The target was an archaeal transcription regulator AsnC/Lrp ligand binding domain-containing protein.

Target sequence: MVNAYSLVSTEPGETSKVYKKIGELKGVKSVEAVAGPYDLIARIEVDSLEKLTRTLFANIRGISGVTNTTTLIVIEIK

Starting nanobody (numbered sequentially, not by an antibody scheme): QVQLVESGGGLVQAGDSLRLSCAASGLTFSTAVMGWFRQAPGREREFVASIYENRGYIYGTDSVKGRFAISRDNAKNTMYLQMNSLKPEDTAVYYCAALAPSGPYILTDYWGQGTQVTVSS

Every structure and every verdict on binding here came from computer prediction, and none was measured.

The first step, Leu107Asp + Tyr110Leu, had a strongly negative predicted effect relative to the starting nanobody, which remained the parent sequence. In CDR3, Leu107 had paired backbones with target Thr71 and rested against target Ile73, while the backbone of Tyr110 hydrogen-bonded to target Arg61. The variant could not be placed reliably. A charge beside isoleucine was a plausible problem, though either mutation could have been responsible.

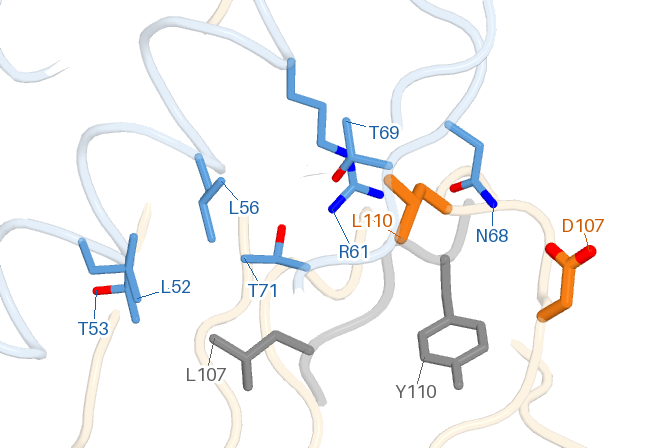
Leu107Asp + Tyr110Leu laid onto the earlier pose near target Arg61 and Thr71, with old side chains gray, new ones orange and target residues blue. Only one of the repeated predictions is pictured each time, with dashes for its possible hydrogen bonds; only those that persist from model to model count as bonds in the text.

With Gly35Met + Tyr110Val, the modelled interaction got much weaker. Gly35 in CDR1 had only grazed target Phe57, so methionine may have crowded that ring, while valine may have disturbed the backbone bond from binder position 110 to target Arg61. No dependable pose emerged to settle the matter.

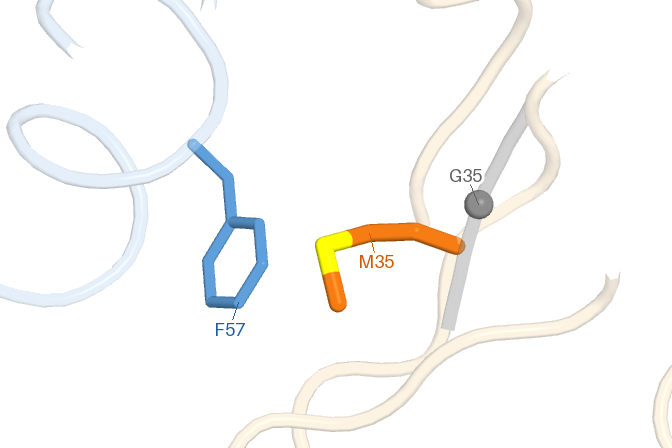
Gly35Met beside target Phe57.

Leu99Asp + Thr108Ser also had a large negative predicted effect. Leu99 in CDR3 had nestled against Thr53, Leu56 and Phe57 on a target helix, whereas Thr108 only brushed the neighbouring target strand. The new binding mode was uncertain, but a carboxylate on that largely nonpolar patch seemed the likelier culprit.

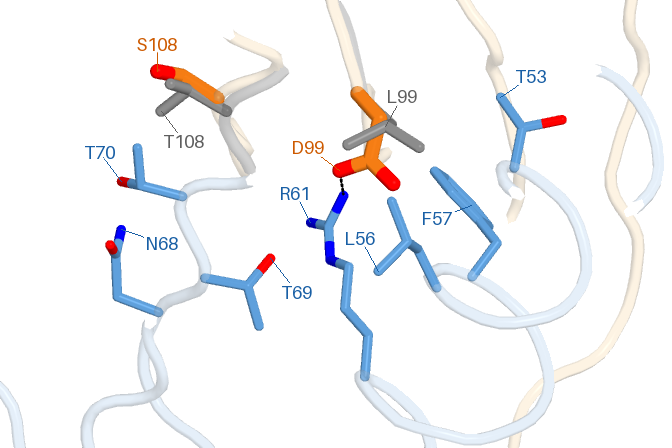
Leu99Asp + Thr108Ser with target Thr53, Leu56, Phe57 and Asn68 to Thr70.

Next, Leu99Glu + Tyr105Gly greatly weakened the modelled interaction. Glu99 still reached target Leu56 and Phe57 but lost Thr53. Gly105 in CDR3 kept the backbone bond to target Ile73, without the tyrosine's packing against Ile73 and Ile75. Hydrogen bonds from binder Asp109 to target Thr69 and from binder Trp111 to target Thr67 also went, suggesting a loosened grip along the strand.

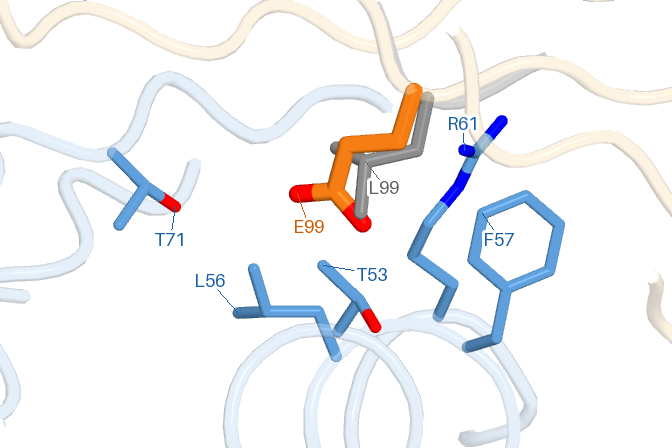
Leu99Glu among target Thr53, Leu56 and Phe57.

The predicted effect of Ser50Phe + Thr108Leu + Asp109Glu was sharply negative. Ser50 in CDR2 had touched target Phe57. Asp109 in CDR3 had formed a salt bridge with target Arg61 and hydrogen bonds with both the backbone and side chain of target Thr69. All the replacements were larger and may not have fitted, but there was no trustworthy pose to check.

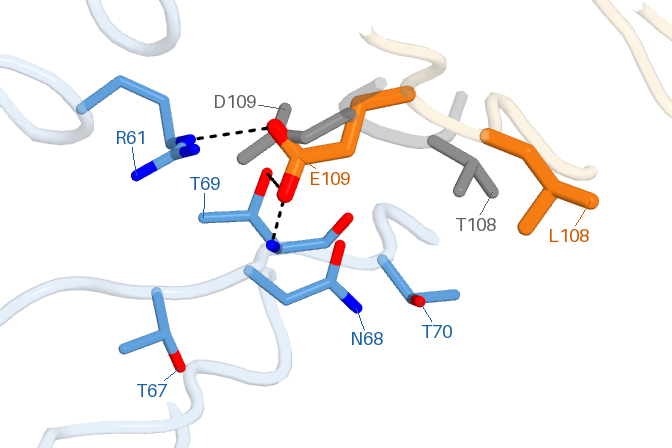
Asp109Glu + Thr108Leu near target Arg61 and Thr67 to Thr70.

Tyr57Leu + Ile58Asp made the modelled interaction stronger and became the parent sequence. In CDR2, Tyr57 had leaned on target Arg54, while Ile58 had no lasting contact. Now Leu57 made none, and Asp58 formed a salt bridge with that arginine. In the framework, Glu44 gained a salt bridge to target Lys17 and a hydrogen bond to target Ser64, and Phe37 reached target Gly62. The gain could not be assigned to either mutation alone.

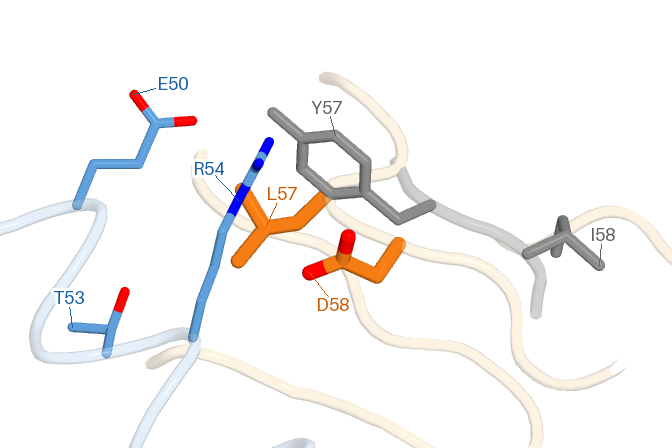
Tyr57Leu + Ile58Asp facing target Glu50, Thr53 and Arg54.

Leu107Ser, made on its own, left the modelled interaction far weaker. Serine kept the backbone pairing with target Thr71 but lost the packing against target Ile73. Binder Leu99 also slipped off target Thr53, and binder Trp111 lost its bond to target Thr67. Backbone pairing was apparently not enough here, and the leucine probably helped to seat the whole loop.

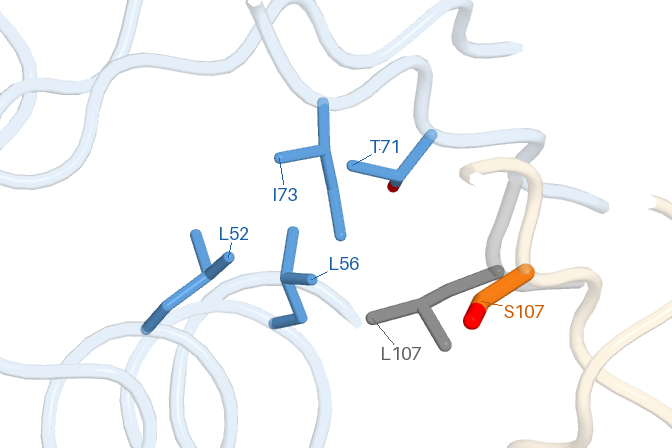
Leu107Ser near target Leu56, Thr71 and Ile73.

For Ala98Gln + Leu99Glu + Asp109His, the predicted effect was heavily negative. Binder positions 98 and 110 lost their backbone bonds to target Arg61, and Glu99 again missed target Thr53. His109 hydrogen-bonded to target Arg61 and Thr69, but had neither the salt bridge nor the backbone pairing of aspartate. Together the mutations seemed to dismantle much of the CDR3 network around the arginine.

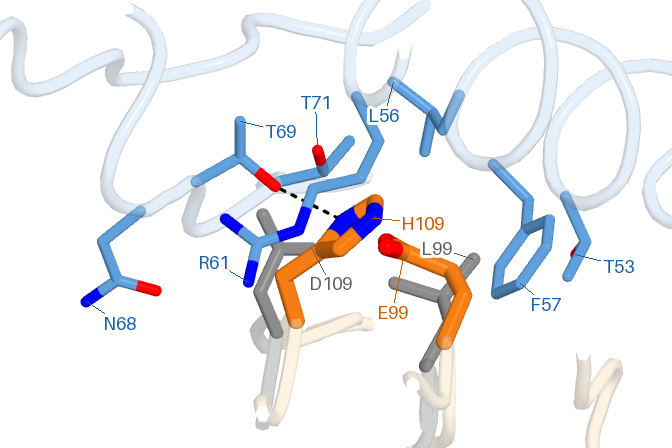
Asp109His + Leu99Glu with target Leu56, Phe57, Arg61 and Thr69.

Pro101Trp had a positive predicted effect and was carried forward. The CDR3 proline had made no persistent contact, whereas tryptophan lay against target Leu49 and Ile73, spanning helix and strand. Binder Tyr52 also settled against target Thr53 and Arg54. Covering nonpolar surface with the broad indole ring probably outweighed the losses, which included the salt bridge from binder Arg55 to target Glu50.

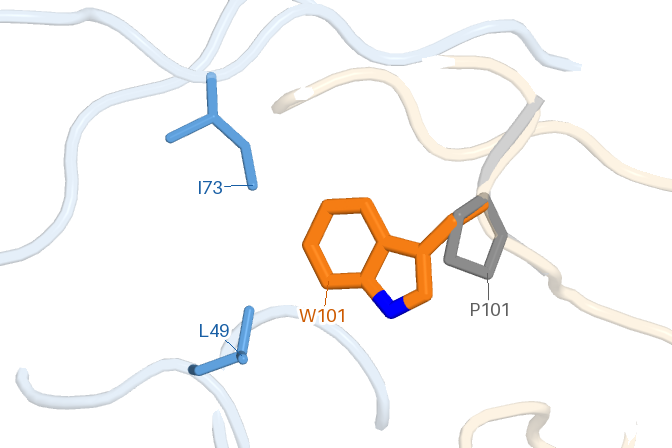
Pro101Trp next to target Leu49 and Ile73.

After Leu99Glu + Leu107Ser, the modelled interaction was much weaker. Glu99 found a salt bridge with target Arg61 but gave up target Thr53. Ser107 retained the backbone bond to target Thr71, while binder Trp111 again lost target Thr67. The serine had already been very costly alone, so this step said little about glutamate, except that its new ion pair did not rescue the design.

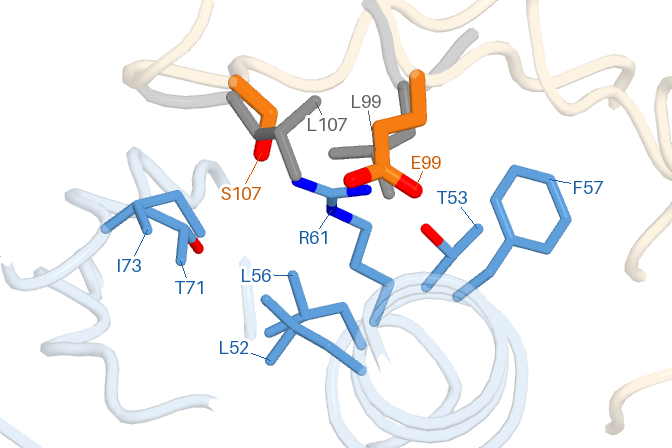
Leu99Glu + Leu107Ser around target Phe57, Arg61, Thr71 and Ile73.

Leu99Tyr + Asp109Asn produced a large negative predicted effect. Tyr99 kept the leucine's helix contacts and added a hydrogen bond to target Thr71. Asn109 kept the bonds to target Thr69 and added one to target Asn68 but, being neutral, lost the salt bridge with target Arg61. The missing charge or the bulkier ring may have cost more than the extra hydrogen bonds returned.

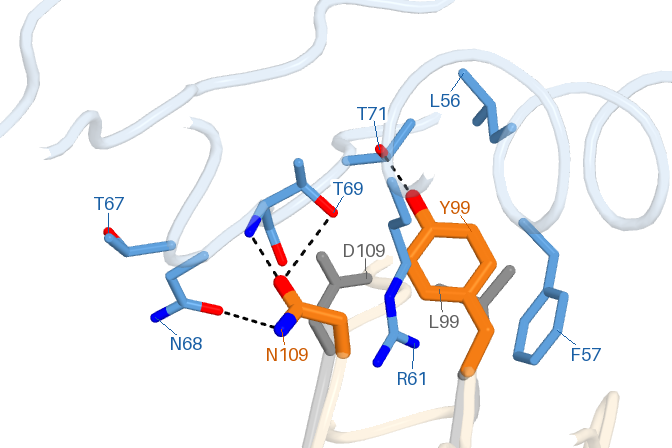
Asp109Asn + Leu99Tyr near target Phe57, Arg61, Thr69 and Thr71.

The modelled interaction got weaker with Asp58Ile + Trp101Arg. Ile58 replaced the salt bridge to target Arg54 with simple packing. Arg101 hardly reached target Leu49 and Ile73, where the tryptophan had sat, and a flexible, charged side chain seemed a poor match for that greasy patch.

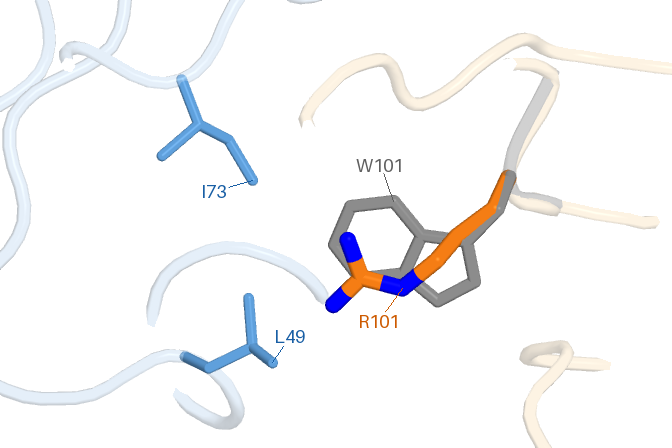
Trp101Arg beside target Leu49 and Ile73.

Asp58Tyr + Tyr105Phe + Ile106Leu had a negative predicted effect. Tyr58 traded the salt bridge for packing against target Arg54 and Ala58, and binder Tyr52 shifted from target Thr53 and Arg54 to Glu50. In CDR3, Phe105 preserved the tyrosine's contacts, and Leu106 kept target Leu72 while adding Thr70. These contacts offered no clear explanation for the decline.

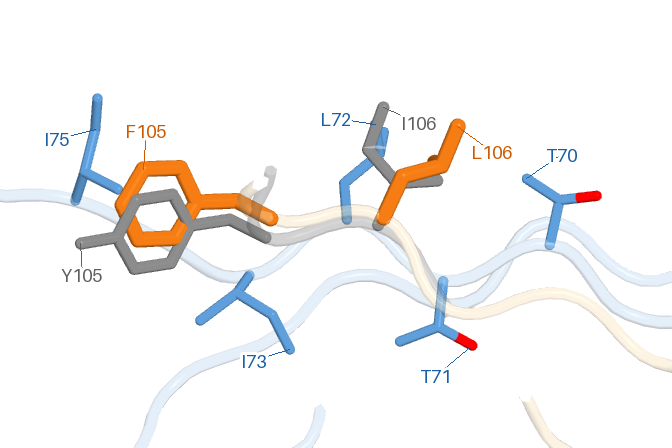
Tyr105Phe + Ile106Leu along target Thr70 to Ile73, with Ile75.

Asp58Ile alone left the modelled interaction essentially unchanged, and the parent sequence kept its aspartate. Isoleucine packed against target Arg54 in place of the salt bridge, so that ion pair appeared dispensable in this background. This also pointed to Trp101Arg as the harmful half of the earlier pair.

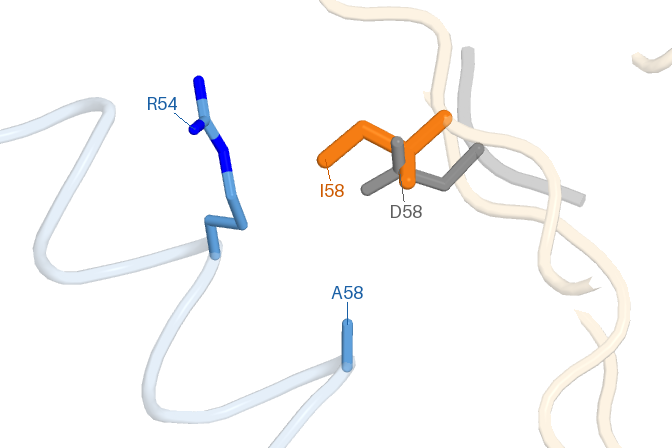
Asp58Ile with target Arg54 and Ala58.

Gly56Val + Asp58Ile + Tyr105Gly weakened the modelled interaction. Binder position 56, in CDR2, had no stable contact before or after. Ile58 again packed against target Arg54, which binder Tyr52 no longer touched. Gly105 held the backbone bond to target Ile73 but lost the packing against Ile73 and Ile75. Since Asp58Ile had been neutral alone, the missing side chain at 105 was the leading suspect, though the valine could not be excluded.

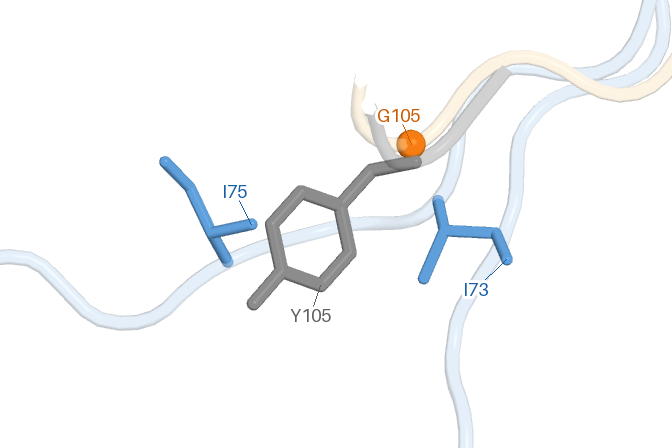
Tyr105Gly near target Ile73 and Ile75.

With Gly56Val + Leu57Tyr + Ser102Thr, the predicted effect was positive, and this became the parent sequence. The restored Tyr57 packed against target Glu50 and Arg54 and hydrogen-bonded to target Thr53 and, through its backbone, to Arg54. Binder Val33 and Tyr52 gave up some helix contacts, while framework Glu44 and Arg45 regained bonds to target Ser64. Tyrosine, with both a ring and a hydroxyl, suited this polar stretch and was the likeliest contributor. Val56 and CDR3 Thr102 stayed off the target but may have shaped their loops.

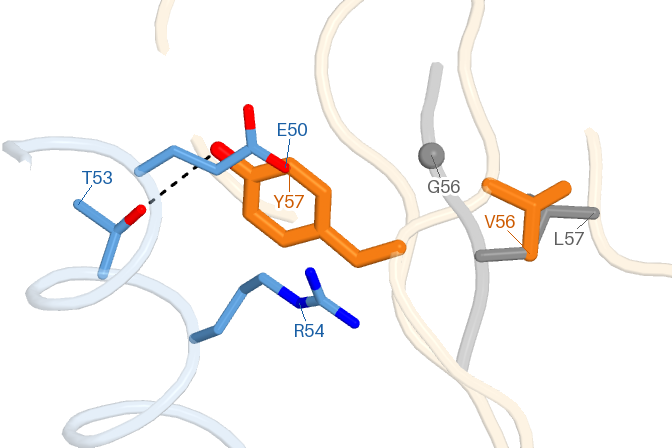
Leu57Tyr + Gly56Val by target Glu50, Thr53 and Arg54.

Val33Phe + Gly35Ala + Ser50Gly made the modelled interaction far weaker. In CDR1, Phe33 kept the valine's contact with target Phe57 and added Leu49 and Thr53, and Ala35 pressed more closely on Phe57, while binder Gly50 lost touch with it. Framework Phe37 came away from target Arg61 and Gly62, Glu44 lost target Lys17, and Arg45 ended up near the like charge of target Arg61. The added bulk may have pushed the framework out of position.

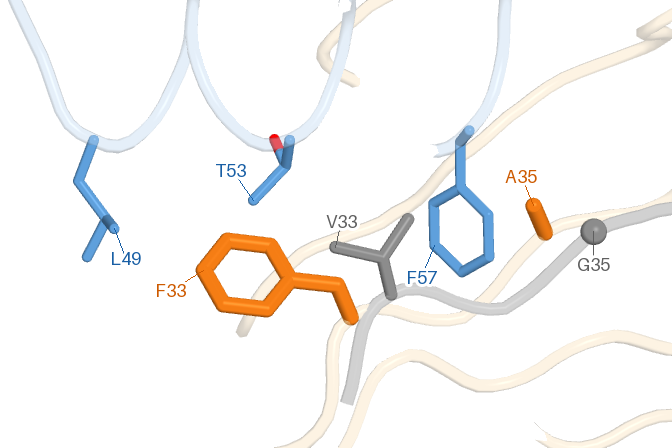
Val33Phe + Gly35Ala against target Leu49, Thr53 and Phe57.

Tyr105Gln had a roughly neutral predicted effect and was not kept. Glutamine maintained both the backbone bond to target Ile73 and the packing against Ile73 and Ile75. The position apparently needed no aromatic ring, provided the side chain could reach those isoleucines.

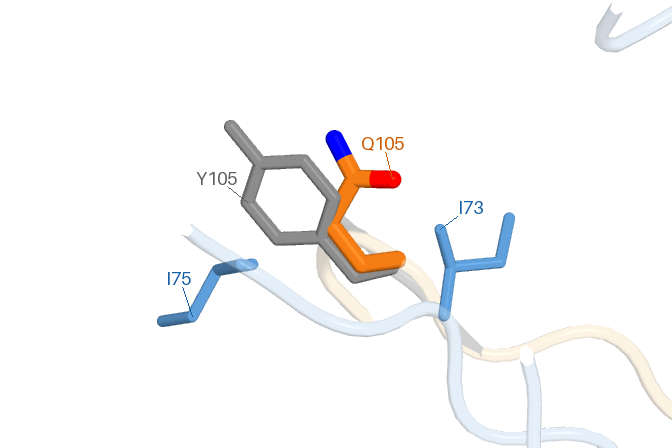
Tyr105Gln alongside target Ile73 and Ile75.

The best design overall carried Gly56Val + Ile58Asp + Pro101Trp + Ser102Thr, with binder Tyr57 back as it began. Its modelled interaction was far stronger than that of the starting nanobody, and its interface was confidently predicted.

Final sequence: QVQLVESGGGLVQAGDSLRLSCAASGLTFSTAVMGWFRQAPGREREFVASIYENRVYDYGTDSVKGRFAISRDNAKNTMYLQMNSLKPEDTAVYYCAALAWTGPYILTDYWGQGTQVTVSS

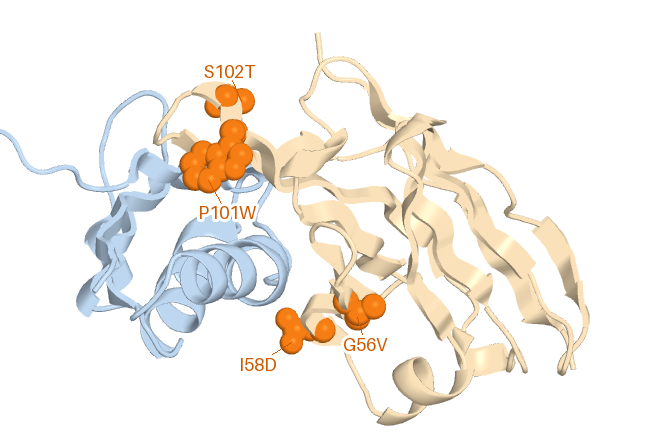
The final complex, with the target pale blue, the binder pale orange and side chains that differ from the start as orange spheres.

Overall, the predictions favored a binder that paired CDR3 with the target strand at Thr69, Thr71 and Ile73 while covering the adjacent helix with nonpolar side chains. The clearest evidence was for leucine at binder position 107 and tryptophan at 101, the latter over target Leu49 and Ile73. Leu99 on target Leu56 and Phe57, and Asp109 between target Arg61 and Thr69, also looked important: every variant that replaced either fared much worse, although always alongside other mutations.

Around target Phe57, the predictions favored keeping binder Val33, Gly35 and Ser50 small, with framework Phe37 and Phe47 supplying the aromatic packing. Tyr57 in the binder suited the polar end of the helix, and framework Glu44 complemented target Lys17 and Lys21. There was more freedom at binder position 58, where aspartate and isoleucine performed alike, and at 105, where glutamine matched tyrosine.

The changes to avoid, by these predictions, were charged or small polar residues at binder positions 99, 101 and 107, loss of the aspartate at 109, glycine at 105 and extra bulk around target Phe57. New hydrogen bonds or salt bridges did not make up for disturbing that core.